Q: The target is a ParE-like toxin domain-containing protein from a bacterial type II toxin-antitoxin system: MKIFQMMRFKNYAKKLPRHFQQVVLDAVEDIMANPDAGELKKGDLAGFRVHKFTMGRQLILMAYKVENDSLVLYQAGPHENFYKNLKRYLKEIGG

The starting nanobody, numbered sequentially along its chain, is: QVQLQESGGGLVQAGGSLRLSCAASAAISRFDAMGWYRQAPGKERAAAAAALRGRVFYAADSVKGRFTISRDNAKNTVYLQMNSLKPEDTAVYYCAALSLFGDDPAYWGQGTQVTVSS

Here is the predicted structure of the unmutated complex.
């Protein structure tokens, strides 16, 4: 299974301290082991799954898709405004 | 910078096994991914297998089920276990260290020759 990361995901992860980057890597490895673990979303976010994990004292959400034997990482961040921000991002990259 | 050195190549008969090692001059926990690439005579260098720390995220169809990546963080070493070797596995094998989230370039070893006779 190949891994791709959209620019928003890469920019978020890039800014984290290294020890938090390793927490994100743990989360990526978890969904590689079980791609269906994330909650399947509907409506405007149809086709996306969201995986949750703890980083420090925060709950972090990670939005991804599995397409053609590839894992595509779209966004990670705290729960507050997560879905609003994701919907905005998808409009920006979709046109 | 980071230096990678492969070892363990050699001549082996078809059906045999080899274990390649890749020693790093820095802690391998620093990198997000480690991979093994190979270049067969007259061909371009291509990925054989790659792992995100402890989990394989890529294996070429030609090596699936036969090649296994592992690591020993204490020794700063990554391994490629190659089983059921075929003549078409003959190539120079290169170790690579990758950063997924940072801007660091990929680091490459100098290569080790693997030759599989029929």
């Amino acid at each position: 299974m190949k891994i791709f990361q959209m620019m928003r995901f890469k920019n978020y992860a890039k800014k984290l301290p290294r020890h938090f980057q390793q927490v994100v890597l743990d989360a990526v490895e978890d969904i590689m082991a079980n791609p269906d673990a994330g909650e399947l979303k509907k409506g405007d976010l149809a086709g996306f799954r969201v995986h949750k994990f703890t980083m420090g004292r925060q709950l972090i959400l990670m939005a991804y898709k599995v397409e053609n034997d590839s894992l595509v990482l779209y966004q990670a961040g705290p729960h507050e405004n997560f879905y609003k921000n994701l919907k905005r991002y998808l409009k920006e990259i979709g046109g | 910078q980071v230096q990678l050195q492969e070892s363990g190549g050699g001549l082996v008969q078809a059906g045999g096994s080899l274990r390649l090692s890749c020693a790093a001059s820095a802690a391998i926990s620093r990198f997000d991914a480690m991979g093994w690439y190979r270049q067969a005579p007259g061909k371009e260098r291509a990925a054989a297998a790659a792992a995100l720390r402890g989990r394989v995220f890529y294996a070429a169809d030609s090596v699936k089920g036969r090649f296994t990546i592992s690591r020993d963080n204490a020794k700063n070493t990554v391994y490629l276990q190659m089983n059921s070797l075929k003549p078409e596995d003959t190539a120079v094998y290169y170790c690579a260290a990758l950063s997924l989230f940072g801007d660091d370039p990929a680091y490459w070893g100098q290569g080790t020759q693997v030759t599989v006779s029929s």

A: Every structure here, and every gain, loss or tie, is computed rather than measured.

Q: The first round is G54->A, at a position in the binder's CDR2 with no steady target contact. Is the variant predicted to bind worse than the starting baseline?

A: No, it is about equivalent, so G54 stays. The added methyl only grazes the target's E29, probably too lightly to matter.

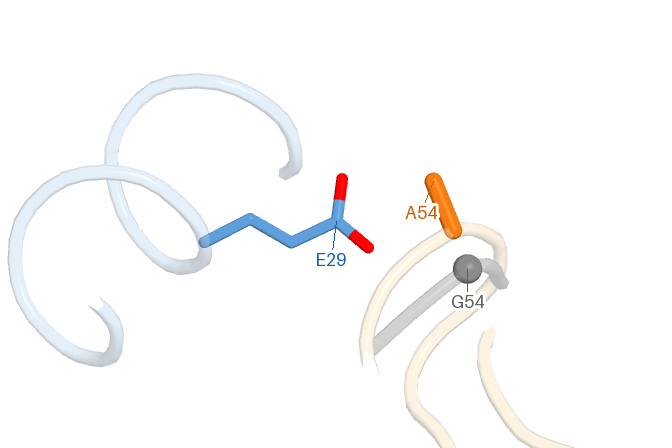
G54->A is shown near E29, with the old side chain gray, the new one orange and target residues blue. Only one of the repeated predictions is pictured each time, with dashes for its possible hydrogen bonds; only those that persist from model to model count as bonds in the text.

Q: V56, also in CDR2, just brushes the target's M32. Does V56->E reduce predicted affinity?

A: No, it raises it, and E56 enters the baseline. The glutamate only skims the target's M1 and M32, but binder D32 and R53 gain hydrogen bonds to target Q22, and binder F57 pairs its backbone with target I3. The benefit may come indirectly, from how the loops settle.

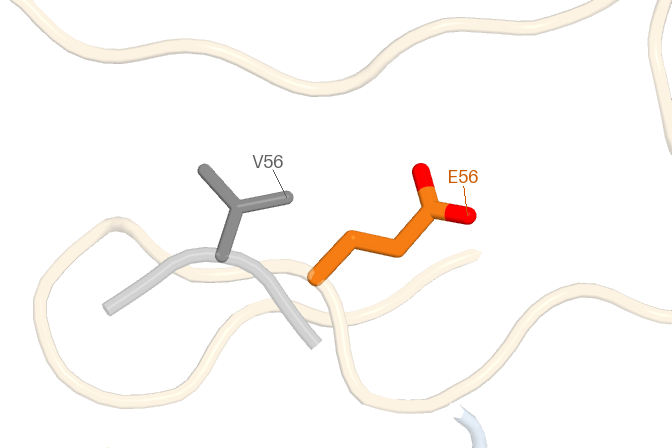
The close-up shows V56->E, with no target residue near enough to draw.

Q: A59 in CDR2 makes a backbone hydrogen bond to the target's K2. What happens to predicted binding with A59->I?

A: It stays about level, and A59 remains. Isoleucine keeps only a faint contact with K2, and binder D32 loses its hydrogen bond to target Q22. Neither bond appears essential.

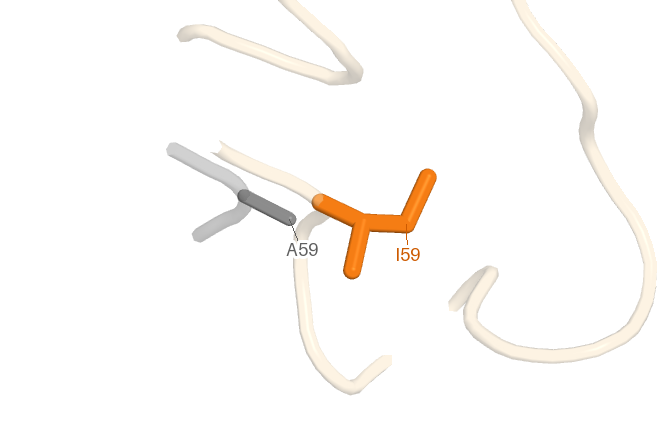
The close-up shows A59->I, with no target residue within drawing range.

Q: D32 in CDR1 forms a salt bridge with target R18, hydrogen-bonds to Q22 and rests on L25. F101 in CDR3 nestles against target Q5, F9, A13, K14, Q21, V24 and L25. Is D32->W/F101->S a predicted improvement?

A: No, it is a large step backward and is dropped. The variant has no reliable modelled placement on the target. Losing a charge pair and losing a ring in a largely hydrophobic pocket could each be costly, and this round cannot separate them.

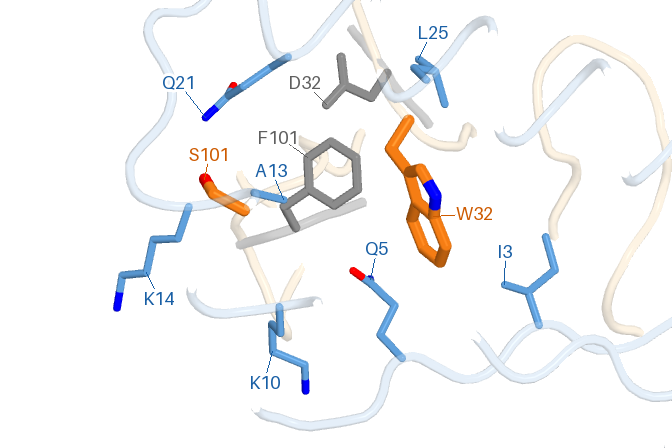
D32->W/F101->S is shown with target I3, Q5, K10, A13, K14, Q21 and L25.

Q: The backbone of G102 in CDR3 hydrogen-bonds to the target's K10. Say whether G102->Y hurts or helps modelled binding.

A: It helps, and Y102 joins the baseline. The tyrosine lies against target K14 and hydrogen-bonds to Q21, while binder L100 gains contact with target I3. These additions seem to outweigh the loss of the K10 bond and of binder D103's salt bridge to K14.

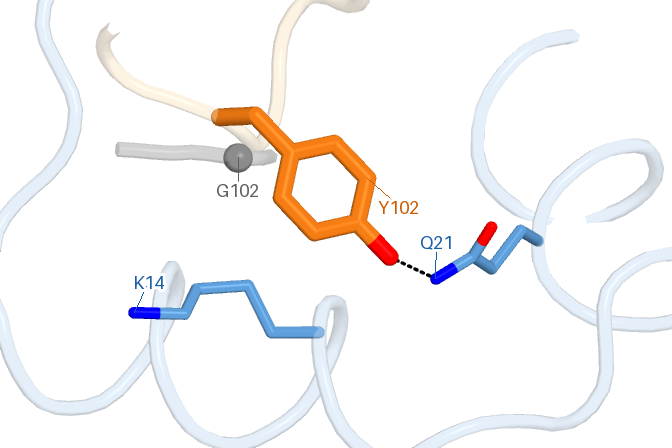
G102->Y is shown beside target K14 and Q21.

Q: R53 in CDR2 hydrogen-bonds to target Q22, including its backbone, lies along L25 and E29, and forms salt bridges with D26 and E29. Is R53->L predicted to bind worse?

A: Yes, far worse, with no dependable docked arrangement, so R53 stays. Leucine might cover L25, but it offers neither charge nor hydrogen bonds to this acidic stretch of helix, which likely explains the drop.

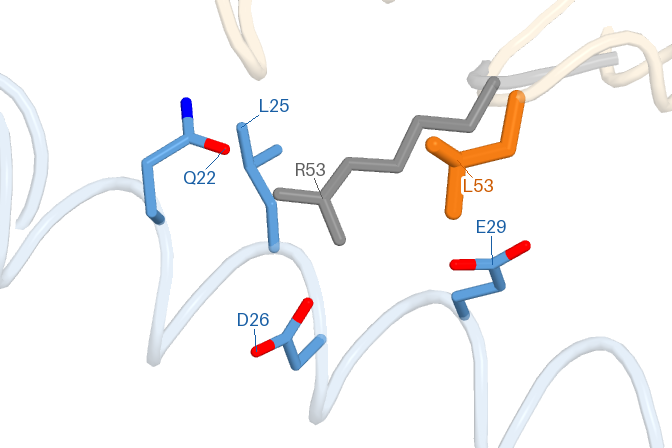
R53->L, laid onto the earlier design's pose, is shown with target Q22, L25, D26 and E29.

Q: Binder D32 still engages target R18, Q22 and L25. Does D32->L alone reduce predicted affinity?

A: Yes, sharply, and it is discarded. How the variant would sit on the target is uncertain. Leucine is close to aspartate in size, so the likely loss is the carboxylate that pairs with R18 and accepts a hydrogen bond from Q22.

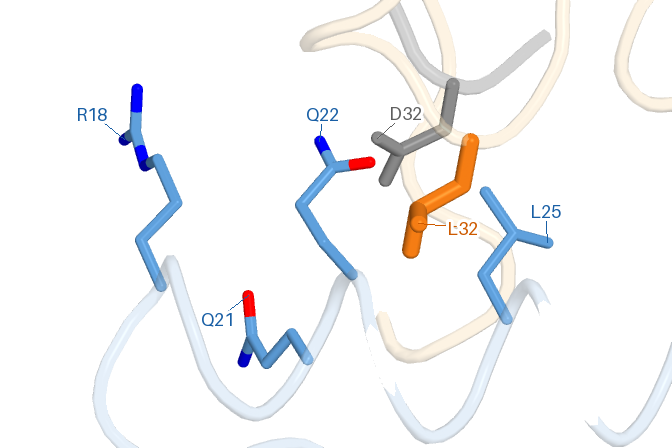
D32->L is shown with target R18, Q21, Q22 and L25.

Q: In CDR3, Y102 contacts target K14 and Q21, while P105 has no lasting target contact. What happens to predicted binding with Y102->S/P105->D?

A: It increases, and both enter the baseline. S102 restores the backbone hydrogen bond to target K10, and D105 makes no steady contact. Binder F57 gains a backbone bond with target M1 and contact with M32, and binder Y58 meets target K2. Meanwhile, binder R55 leaves target M32 and A33, and R53 packs less against target E29. A reseating of the loops may be responsible, but neither substitution can be credited alone.

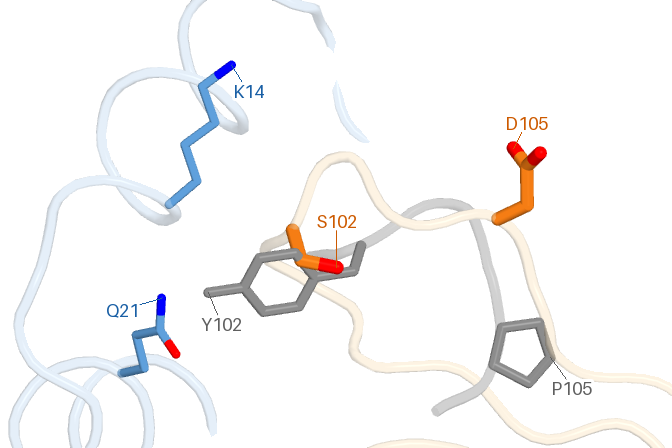
Y102->S/P105->D is shown with target K14 and Q21.

Q: L52 in CDR2 leans on the target's E29. Is L52->T a predicted improvement?

A: No, it is a step backward, so L52 stays. Threonine keeps that contact and adds a hydrogen bond to E29, while binder R55 reaches target A33 and binder D103 pairs with target K10. However, binder R53 loses its hydrogen bonds to target Q22, and binder D32 slips off target L25. Leucine's bulk may help position these residues.

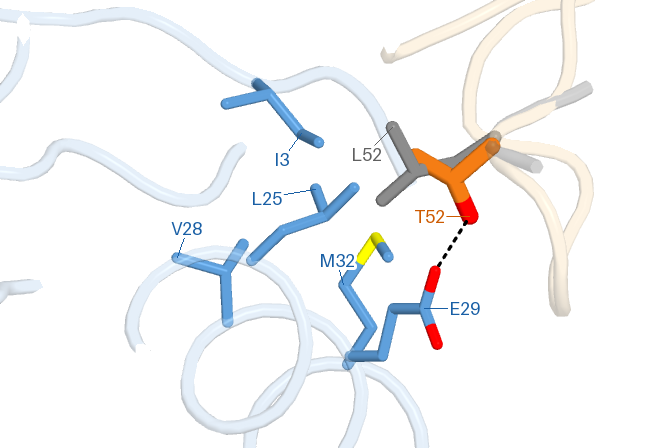
L52->T is shown among target I3, L25, V28, E29 and M32.

Q: Binder D32 pairs with target R18 and touches L25, and Y58 in CDR2 rests on target K2. Say whether D32->H/Y58->N hurts or helps modelled binding.

A: It hurts greatly, and neither is kept. H32 still touches L25 but loses the salt bridge, and N58 shifts to target M1. Binder Y37, L52 and F57 find new contacts, but F57 loses its hold on target M1 and I3, and R53 its bond to the backbone of target Q22. The missing negative charge fits the D32->L result, though N58 may contribute.

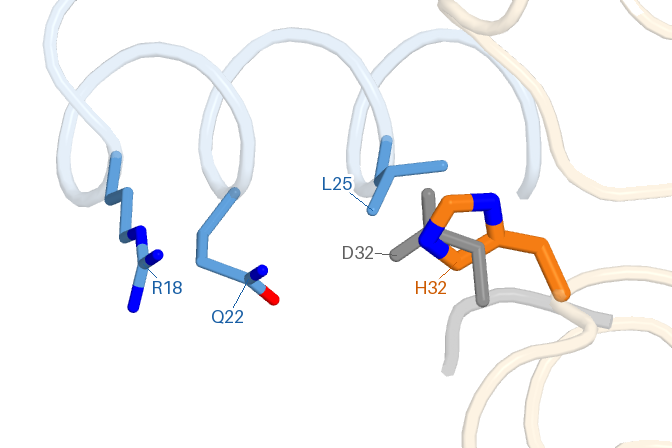
D32->H is shown with target R18, Q22 and L25.

Q: F57 in CDR2 pairs its backbone with target M1 and lies against I3 and M32. Is F57->V predicted to bind worse?

A: No, it is roughly equivalent, and the baseline keeps F57. Valine retains the M1 bond and the M32 contact, though the I3 contact goes and binder Y58 leaves target K2. A smaller hydrophobic side chain seems sufficient here.

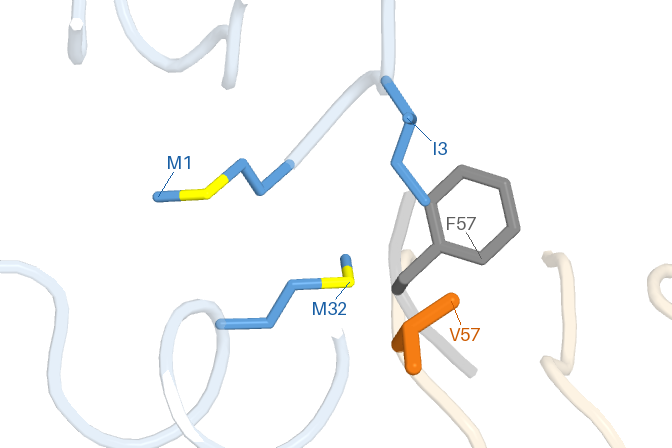
F57->V is shown with target M1, I3 and M32.

Q: Binder L52 touches target E29. Binder F101 sits among target Q5, F9, A13, Q21, V24 and L25, with a backbone hydrogen bond to Q21. Does L52->F/F101->G reduce predicted affinity?

A: Yes, severely, leaving no trustworthy model of the complex, and both are dropped. Glycine would leave the pocket empty, which is a plausible cause, but the larger ring at 52 could also crowd the interface.

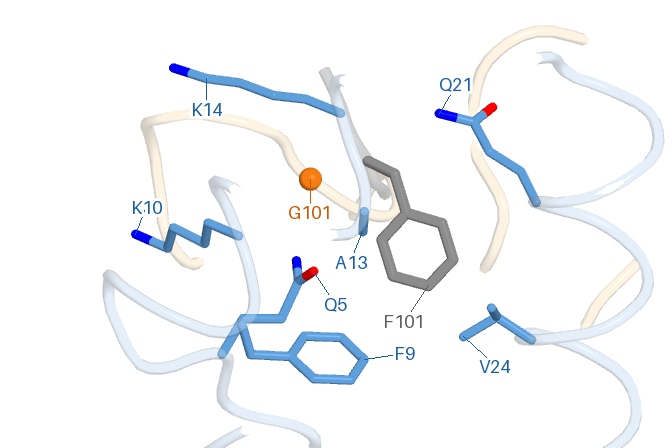
F101->G is shown with target Q5, F9, K10, A13, K14, Q21 and V24.

Q: Binder S102 hydrogen-bonds through its backbone to target K10. What happens to predicted binding with S102->H?

A: It falls steeply, so S102 stays. Histidine gives up that bond and lies against target K14. Binder F101 loses its bond to target Q21 and its contact with V24, and binder D103 switches its salt bridge from target K14 to K10. Disturbing F101 may be the cost. Size alone is no explanation, since the larger tyrosine is predicted to improve on glycine here.

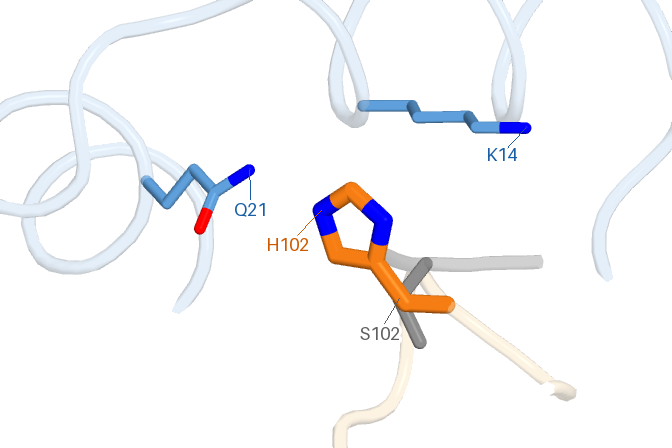
S102->H is shown beside target K14 and Q21.

Q: Binder R53 hydrogen-bonds to target Q22, lies along L25 and pairs with D26 and E29. Is R53->K a predicted improvement?

A: No, it is a large step backward, and arginine remains. Lysine touches L25 and E29 and still pairs with D26, but the Q22 bonds and the E29 salt bridge vanish. Positive charge alone seems insufficient, probably because arginine's broad guanidinium group can engage several partners at once.

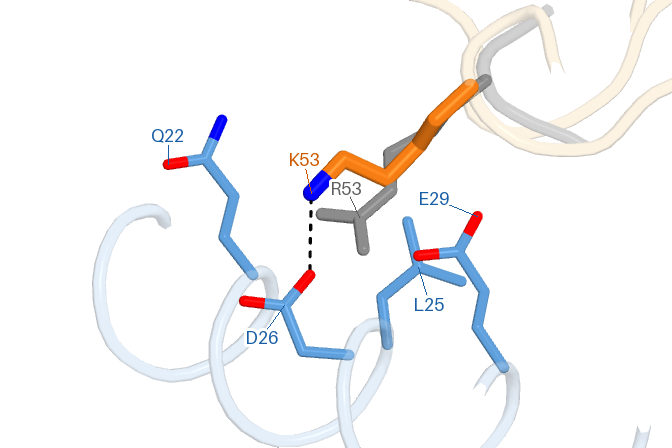
R53->K is shown with target Q22, L25, D26 and E29.

Q: Binder F57 contacts target M1, I3 and M32, while S99 in CDR3 has no steady partner. Say whether F57->I/S99->N hurts or helps modelled binding.

A: It helps, and both join the baseline. I57 keeps the M1 backbone bond and the M32 contact, and N99 hydrogen-bonds to target R18. Binder D32 regains its bond to target Q22, and binder L100 meets I3 as position 57 leaves it. Asparagine's longer reach is a plausible contributor, but the two substitutions are not tested separately.

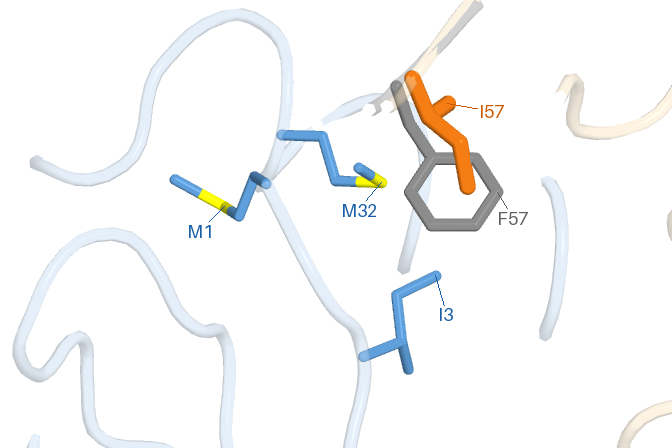
F57->I is shown with target M1, I3 and M32.

Q: A106 in CDR3 makes no persistent target contact. Is A106->P predicted to bind worse?

A: No, it is about the same, so A106 stays. Proline finds no steady partner either, and the loop apparently tolerates its rigidity.

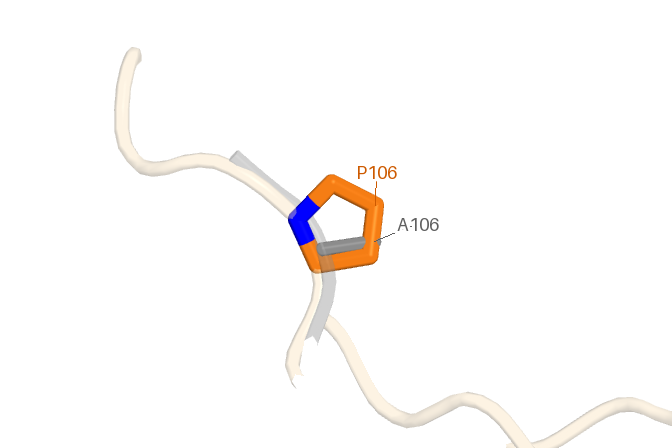
The close-up shows A106->P, with no target residue close enough to appear.

Q: Which design is best overall?

A: The one carrying V56->E/F57->I/S99->N/G102->S/P105->D. It is predicted to bind far better than the start, with a confidently modelled interface. Its sequence is: QVQLQESGGGLVQAGGSLRLSCAASAAISRFDAMGWYRQAPGKERAAAAAALRGREIYAADSVKGRFTISRDNAKNTVYLQMNSLKPEDTAVYYCAALNLFSDDDAYWGQGTQVTVSS

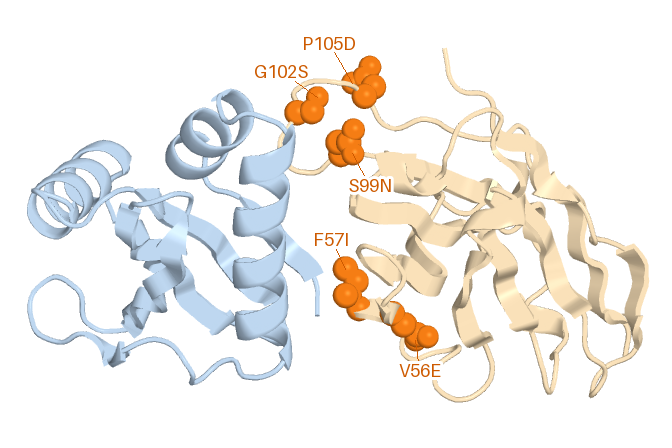
The final complex shows the target in pale blue, the binder in pale orange and the side chains that differ from the start as orange spheres.

Q: What does this target want from a binder?

A: The predictions favor matched charges along the target's helix: aspartate at binder position 32 for R18, and arginine at 53 for Q22, D26 and E29. They also favor keeping phenylalanine at 101 in the pocket around target F9, A13, V24 and L25, although it is only ever replaced alongside another substitution.

Around that core, the best model has binder L52 against target L25 and E29, N99 bonded to target R18, and S102 and D103 engaging target K10 and K14. Binder position 57 accepts phenylalanine, valine or isoleucine against target M32, with its backbone paired to M1. Glutamate is favored at 56 despite little direct contact.

The predictions argue against removing the negative charge at 32, replacing arginine at 53 even with lysine, and placing threonine at 52 or histidine at 102. A new contact seems a poor trade when it loosens binder D32, R53 or F101.